The target is a bacterial Fic family protein: MTFPVSEQVTEQVKKLVKVLDKEMDRQEIQNKLGLSHRENFRSNYLKPALNVGFVEMTIPDKPNSSLQKYRLTILGKQLKGKL

The starting binder is a 124-residue nanobody: QVQLQQSGGGLVQAGGSLRLSCAASGRTSSVKNVGWFRQAPGKEREFVGGIIFDFDFTTYADSVRGRFTISRDDAKATVYLQMNSLKPEDTAVYYCATAKYFLSILKQGPDVIWGQGTQVTVSS

In silico complex, binder last:
Amino acid sequence: MTFPVSEQVTEQVKKLVKVLDKEMDRQEIQNKLGLSHRENFRSNYLKPALNVGFVEMTIPDKPNSSLQKYRLTILGKQLKGKL
Amino acid sequence: QVQLQQSGGGLVQAGGSLRLSCAASGRTSSVKNVGWFRQAPGKEREFVGGIIFDFDFTTYADSVRGRFTISRDDAKATVYLQMNSLKPEDTAVYYCATAKYFLSILKQGPDVIWGQGTQVTVSS
Repeated sequence: MTFPVSEQVTEQVKKLVKVLDKEMDRQEIQNKLGLSHRENFRSNYLKPALNVGFVEMTIPDKPNSSLQKYRLTILGKQLKGKL
Repeated sequence: QVQLQQSGGGLVQAGGSLRLSCAASGRTSSVKNVGWFRQAPGKEREFVGGIIFDFDFTTYADSVRGRFTISRDDAKATVYLQMNSLKPEDTAVYYCATAKYFLSILKQGPDVIWGQGTQVTVSS
């Protein structure tokens, strides 16, 4: 009986954590990552990073706000320091 | 479904060591992270540390950093909490926990699966 290989800290999540500084909106992050497709960014980068707890929204009560920005959590800063 | 069975607690003098075990059974392939919590009498349950199996990412509460270490044995589906340099303040019931996402563990959400708890008592 063994533990499986987990997919929580993917290469995409690591890339997101590396580029995220202070507070950045979706467009700024996508530009820094060189990503043009919003759904690819959301599904493979942003949502996984949020779910694992490395990234947080600045306006969590309004996830679709046009003013929404993202920042590293304490855990996200710890991961960034290990990359 | 997943169950977590804990072992390894007990009574120890200050400065001593204990290793707690958290053994997963059932659908162990769904276990991707483990958190450790503790609850002293009359206090809220508090986060001690955790491991995300990806990258073997570990994190610890400030009160235990440098003294406690989390490790895992994939073959035994078991996660360990090694507790060194124990202090009377470490006296508590210790719980391991798992969830689909590590954030759920940190928030102690309703989807968290808890071990049964084990008492650790550190005498001065």

The site spans target residues Q8, V9 and K14 near the N-terminus, a helix running into a loop from N51 to F54, and a helical stretch bearing L75, Q78 and L79. The nanobody reaches it mainly through two of its binding loops, CDR2 and CDR3. All structures and binding outcomes here are computed, not measured. Each mutant is built from and compared with the best design so far, called the reference.

## Mutant 1: I52->T and T58->E

In CDR2, I52 rests against target Q8 and F54, while T58 only grazes target Q78 and K82. What happens to affinity when both swaps are introduced?

Result: Predicted affinity falls sharply. No reliable binding pose emerges. Threonine may be too small and polar to replace isoleucine, but the new charge at 58 could also be responsible.

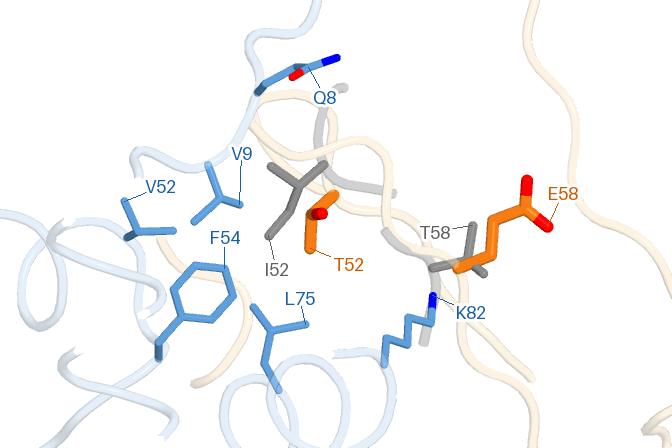
I52->T and T58->E near target Q8, F54 and K82, with old side chains in gray, new ones in orange and target residues in blue. Dashes in these pictures mark polar contacts in a single prediction; some don't hold up in repeat predictions, and the text doesn't count them.

## Mutant 2: F102->V

F102 in CDR3 leans on target L75. Is the binder improved by valine here?

Result: It appears not; predicted binding worsens greatly. The placement of the binder becomes uncertain. Valine is hydrophobic too, but probably too short to reach the leucine.

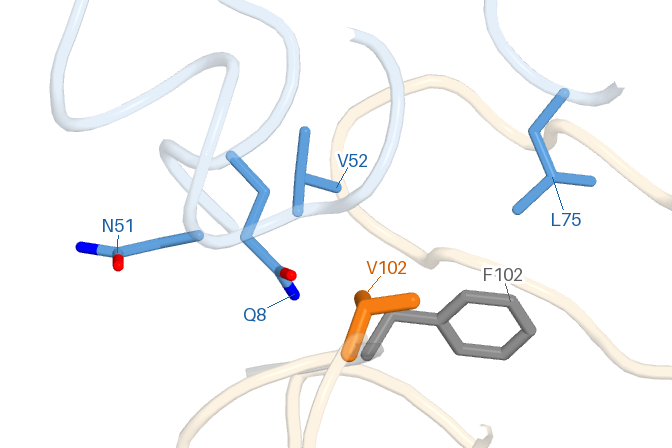
F102->V laid onto the reference's pose, with target N51, V52 and L75.

## Mutant 3: I52->P

This time I52, the binder's contact with target Q8 and F54, changes alone. True or false: the proline mutant would outperform the reference.

Result: False, it is predicted to underperform. No convincing complex forms. Proline has less reach and constrains the backbone, either of which could spoil the fit.

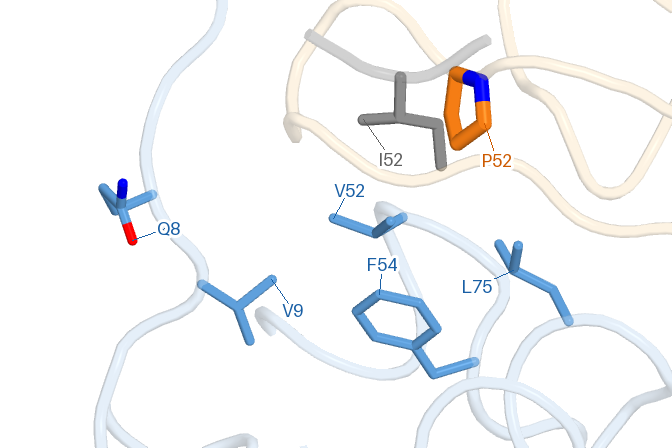
I52->P with target Q8, V52 and F54.

## Mutant 4: T59->V

T59 in CDR2 sits against target L75 and hydrogen-bonds to target Q78. Is the valine mutant a weaker or stronger partner?

Result: Weaker, the prediction says, and without a dependable pose. Valine has nearly threonine's shape but no hydroxyl, which suggests that the hydrogen bond matters.

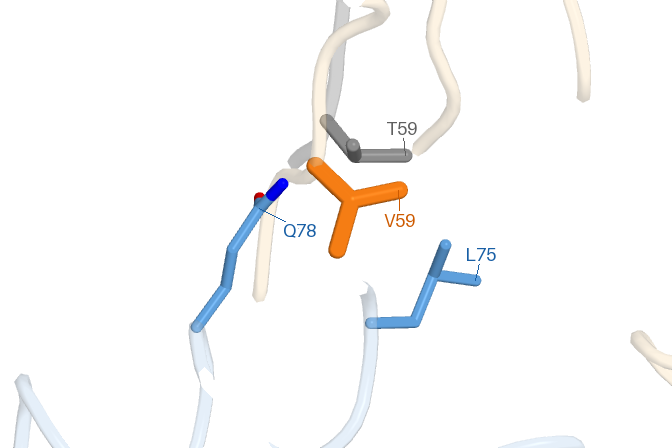
T59->V beside target L75 and Q78.

## Mutant 5: D54->E

D54 in CDR2 hydrogen-bonds to the backbone of target Q8 and V9 and lies against V9. What happens to affinity with glutamate in its place?

Result: Computed affinity drops steeply. The binder finds no clear position. The charge is unchanged, so the extra length probably puts the carboxylate where it fits poorly.

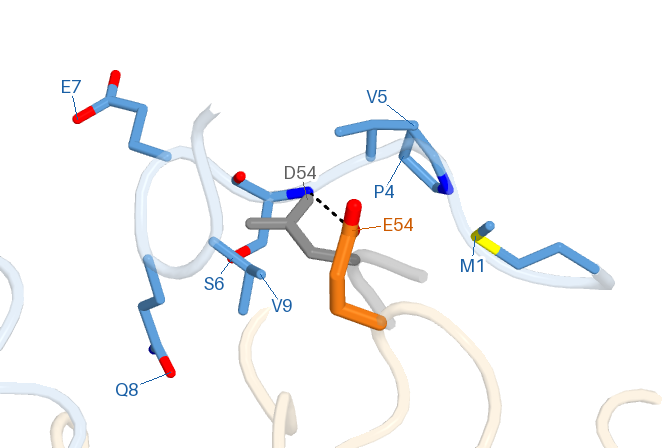
D54->E with the target's N-terminal residues, including Q8 and V9.

## Mutant 6: K32->N

K32 in CDR1 just brushes target V5, S6 and Q8. Is the binder improved by asparagine?

Result: It appears so; predicted binding strengthens, and this becomes the reference. N32 settles against target S6 and hydrogen-bonds to target Q8, while binder N33 loses its own bond to Q8. Elsewhere, binder D74 meets target F3, binder F102 gains target V52, and binder F55 leaves target K14. A short, neutral amide may suit this polar stretch better than a long, flexible lysine.

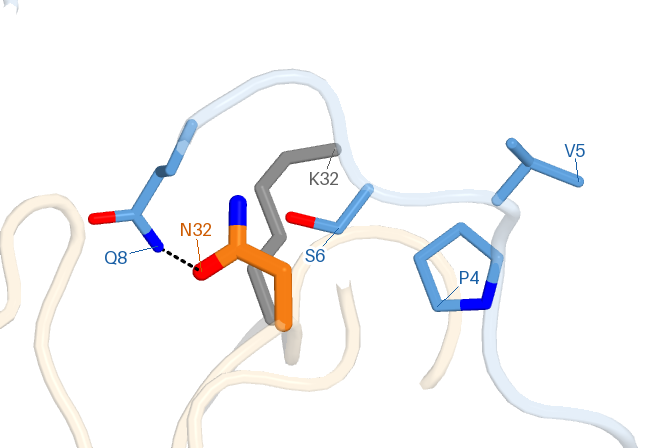
K32->N near target V5, S6 and Q8.

## Mutant 7: D54->I

Binder D54 now lies along target S6 through V9, hydrogen-bonding to their backbone and to the S6 side chain. True or false: an isoleucine here would outperform the reference.

Result: True, it is predicted to bind better, and the swap is carried forward. I54 only skims target T10, and the pose shifts. Binder V31 loses target F3, and binder N32 loses target S6 and Q8. In exchange, binder I52 gains target V52, and binder F55 gains target T10 and V13. The benefit may come from trading a hold on the N-terminal stretch for hydrophobic packing against the helices.

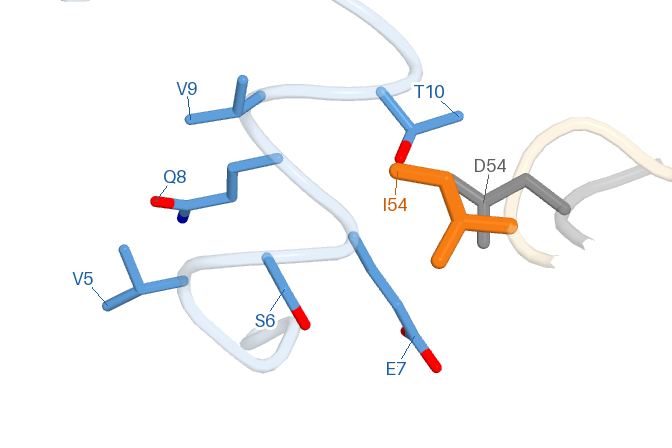
D54->I with target residues V5 through T10.

## Mutant 8: T59->I and L103->V

Binder T59 still touches target L75 and bonds to target Q78. L103 in CDR3 covers target G53 and makes a backbone-to-backbone hydrogen bond with target N51. Is the double mutant a weaker or stronger partner?

Result: Much weaker, by prediction, with no trustworthy pose. Losing the hydroxyl at 59 hurt before, and a shorter side chain at 103 may add to the damage, but the effects cannot be separated.

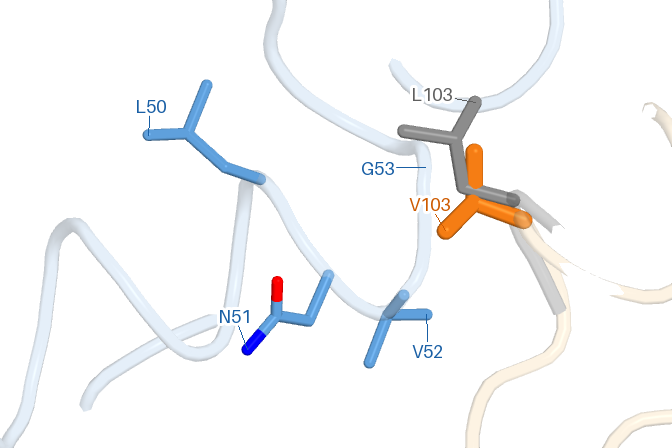
L103->V near target N51, V52 and G53.

## Mutant 9: F55->Y and Y101->I

F55 in CDR2 nestles among target T10, V13, K14, V52 and F54. Y101 in CDR3 lies against target N51. What happens to affinity when both are swapped?

Result: Modelled affinity falls a long way, and the complex is poorly defined. A tyrosine hydroxyl may be unwelcome in the largely nonpolar surroundings of position 55, though the swap at 101 could contribute.

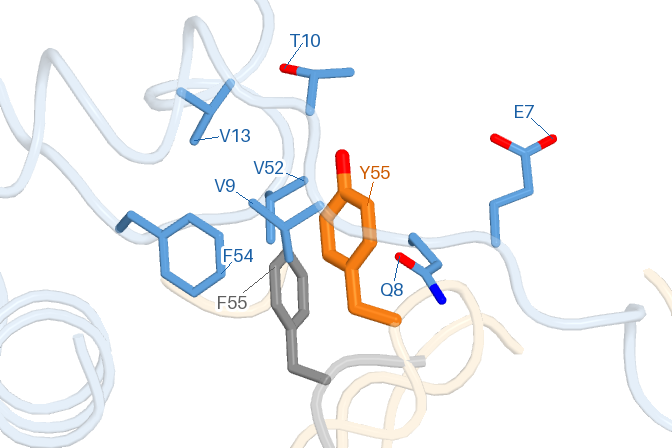
F55->Y among target T10, V13, V52 and F54.

## Mutant 10: F57->W

F57 in CDR2 fits against target F54, L75, Q78 and L79. Is the binder improved by tryptophan?

Result: It appears not; predicted binding is far worse. No credible pose is found, possibly because the double ring is too bulky for this patch.

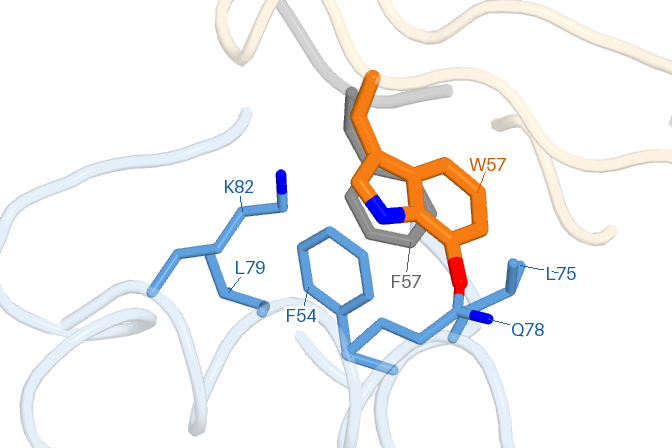
F57->W with target F54, L75, Q78 and L79.

## Mutant 11: L106->Y

L106 in CDR3 makes only glancing contact with target L75. True or false: the tyrosine mutant would outperform the reference.

Result: False, it is expected to underperform badly. Y106 makes no lasting contact with the target, and binder F102 loses target V52. Tyrosine may disturb the shape of CDR3, but the contacts alone do not explain so large a drop.

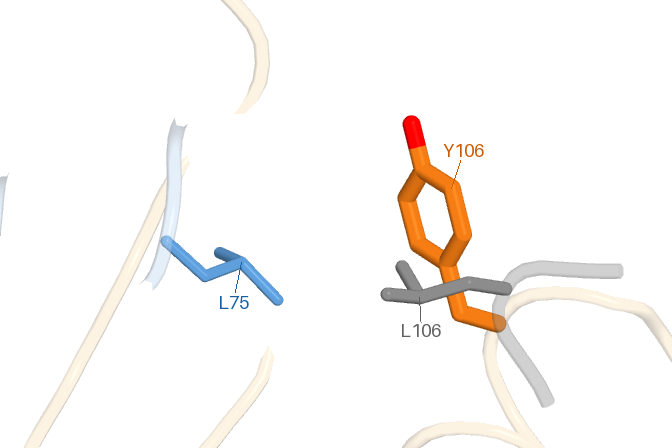
L106->Y with target L75.

## Mutant 12: D56->V

D56 sits between F55 and F57 in CDR2 and has no persistent contact with the target. Is the valine mutant a weaker or stronger partner?

Result: Stronger, according to the prediction, and it becomes the reference. V56 makes no lasting contact either, so the contacts offer no explanation. Removing a charge or changing the loop's preferred shape might help indirectly.

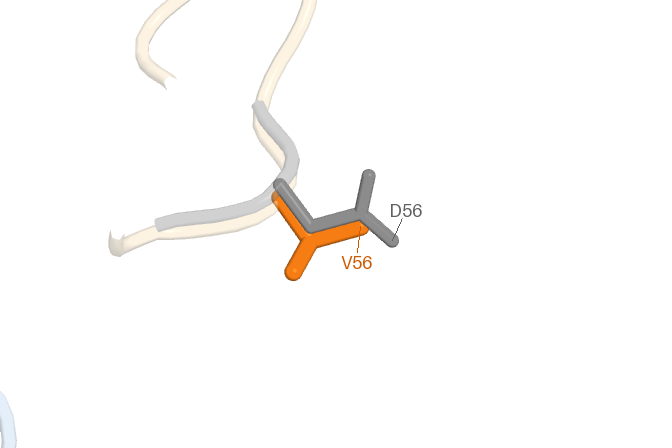
D56->V, with no target residue close enough to draw.

## Mutant 13: I54->D and Y101->G

Binder I54 grazes target T10, and binder Y101 rests on target N51. What happens to affinity when aspartate returns at 54 and glycine replaces the tyrosine?

Result: Predicted affinity rises, and both swaps join the reference. D54 only grazes target T10, without recovering its old hydrogen bonds, and G101 hardly reaches target N51. Shedding the ring may let CDR3 settle more comfortably, but neither swap can be credited alone. Isoleucine at 54 is apparently not needed to keep the shifted pose in this design.

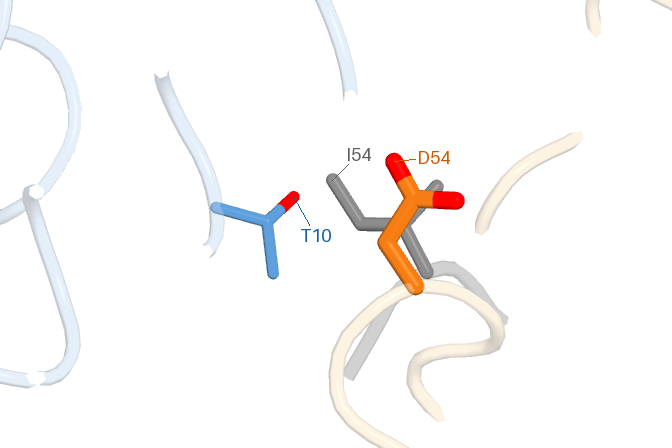
I54->D near target T10.

## Mutant 14: F57->L

Binder F57 still contacts target F54, L75, Q78 and L79. Is the binder improved by leucine?

Result: It appears not; predicted binding is about the same, so the reference keeps F57. L57 touches the same residues, and the backbone of binder T58 gains a hydrogen bond to target Q78. Together with the tryptophan mutant, this suggests that moderate size and hydrophobicity matter more here than aromaticity.

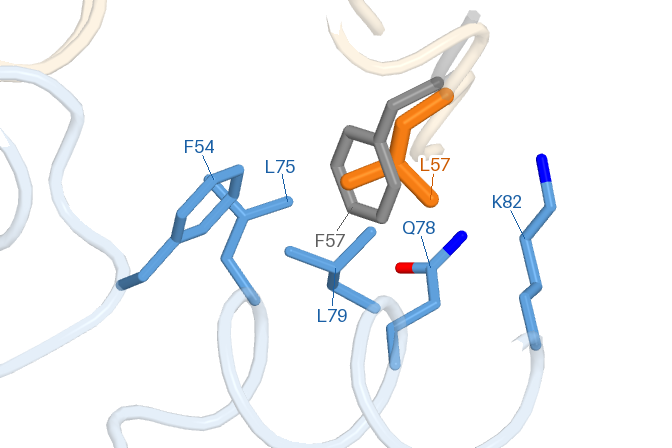
F57->L with target F54, L75, Q78 and L79.

## Mutant 15: L103->E

Binder L103 lies over target G53, its backbone bonded to that of target N51. True or false: the glutamate mutant would outperform the reference.

Result: False, it is predicted to fall far short, with no well-defined pose. Glutamate could in principle make the same backbone bond, so the likely problem is a charge pressed against the glycine, where leucine offered a nonpolar surface.

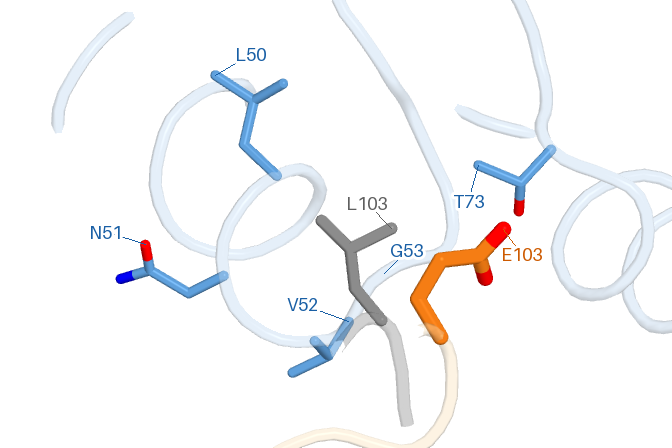
L103->E near target N51, G53 and T73.

## Mutant 16: G101->F

Binder G101 has only faint contact with target N51. Is the phenylalanine mutant a weaker or stronger partner?

Result: Far weaker, as modelled. F101 does press against target N51, but the pose shifts. Binder A24 and V31 pick up target F3, and binder T28 meets target M1. Meanwhile binder I52 loses target V52, and binder F55 loses target T10 and V13, the very contacts gained in mutant 7. The ring seems to tip the binder away from the helices and toward the target's N-terminus.

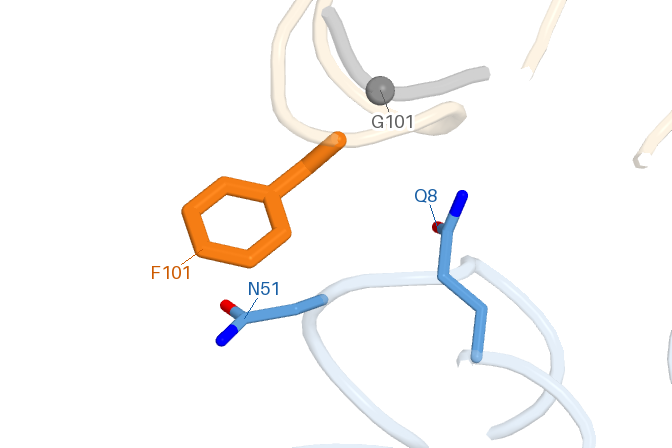
G101->F with target Q8 and N51.

## The design and its target

The best design overall is mutant 13: QVQLQQSGGGLVQAGGSLRLSCAASGRTSSVNNVGWFRQAPGKEREFVGGIIFDFVFTTYADSVRGRFTISRDDAKATVYLQMNSLKPEDTAVYYCATAKGFLSILKQGPDVIWGQGTQVTVSS

It carries K32->N, D56->V and Y101->G, with position 54 back at its original aspartate. It is predicted to bind far better than the starting nanobody, and its interface is modelled with confidence.

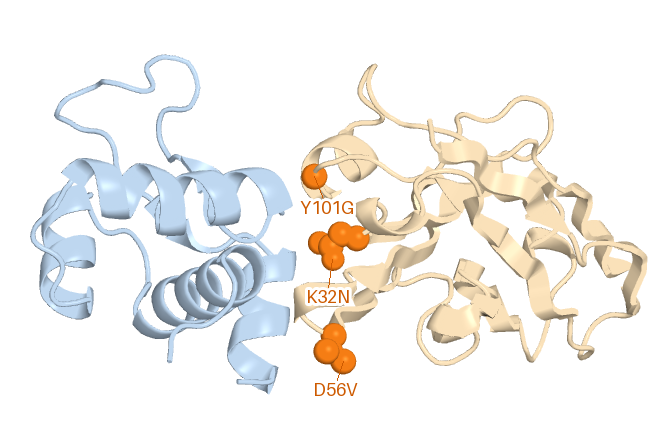
The final complex, with the target in pale blue, the binder in pale orange and side chains that differ from the start as orange spheres.

The predictions favor a mostly hydrophobic interface, carried by residues the binder had from the start. In CDR2, I52 covers target V52 and F54, and F55 sits among target T10, V13, K14, V52, F54 and L79. Binder position 57 takes phenylalanine or leucine against target F54 and the helix bearing L75. In CDR3, F102 bridges target V52 and L75, while L103 covers target G53. Hydrogen bonds complete the fit, from binder T59 to target Q78 and between the backbones of binder L103 and target N51.

Around that core, the predictions favor asparagine at binder position 32, valine at 56 and glycine over phenylalanine at 101. Position 54 can hold aspartate or isoleucine, while glutamate fares poorly in the starting design. They argue against proline at 52, tryptophan at 57, losing the hydroxyl at 59, shrinking 102 to valine, a negative charge at 103 and tyrosine at 106. Finally, they disfavor gaining contacts with the target's N-terminus at the cost of packing against its helices.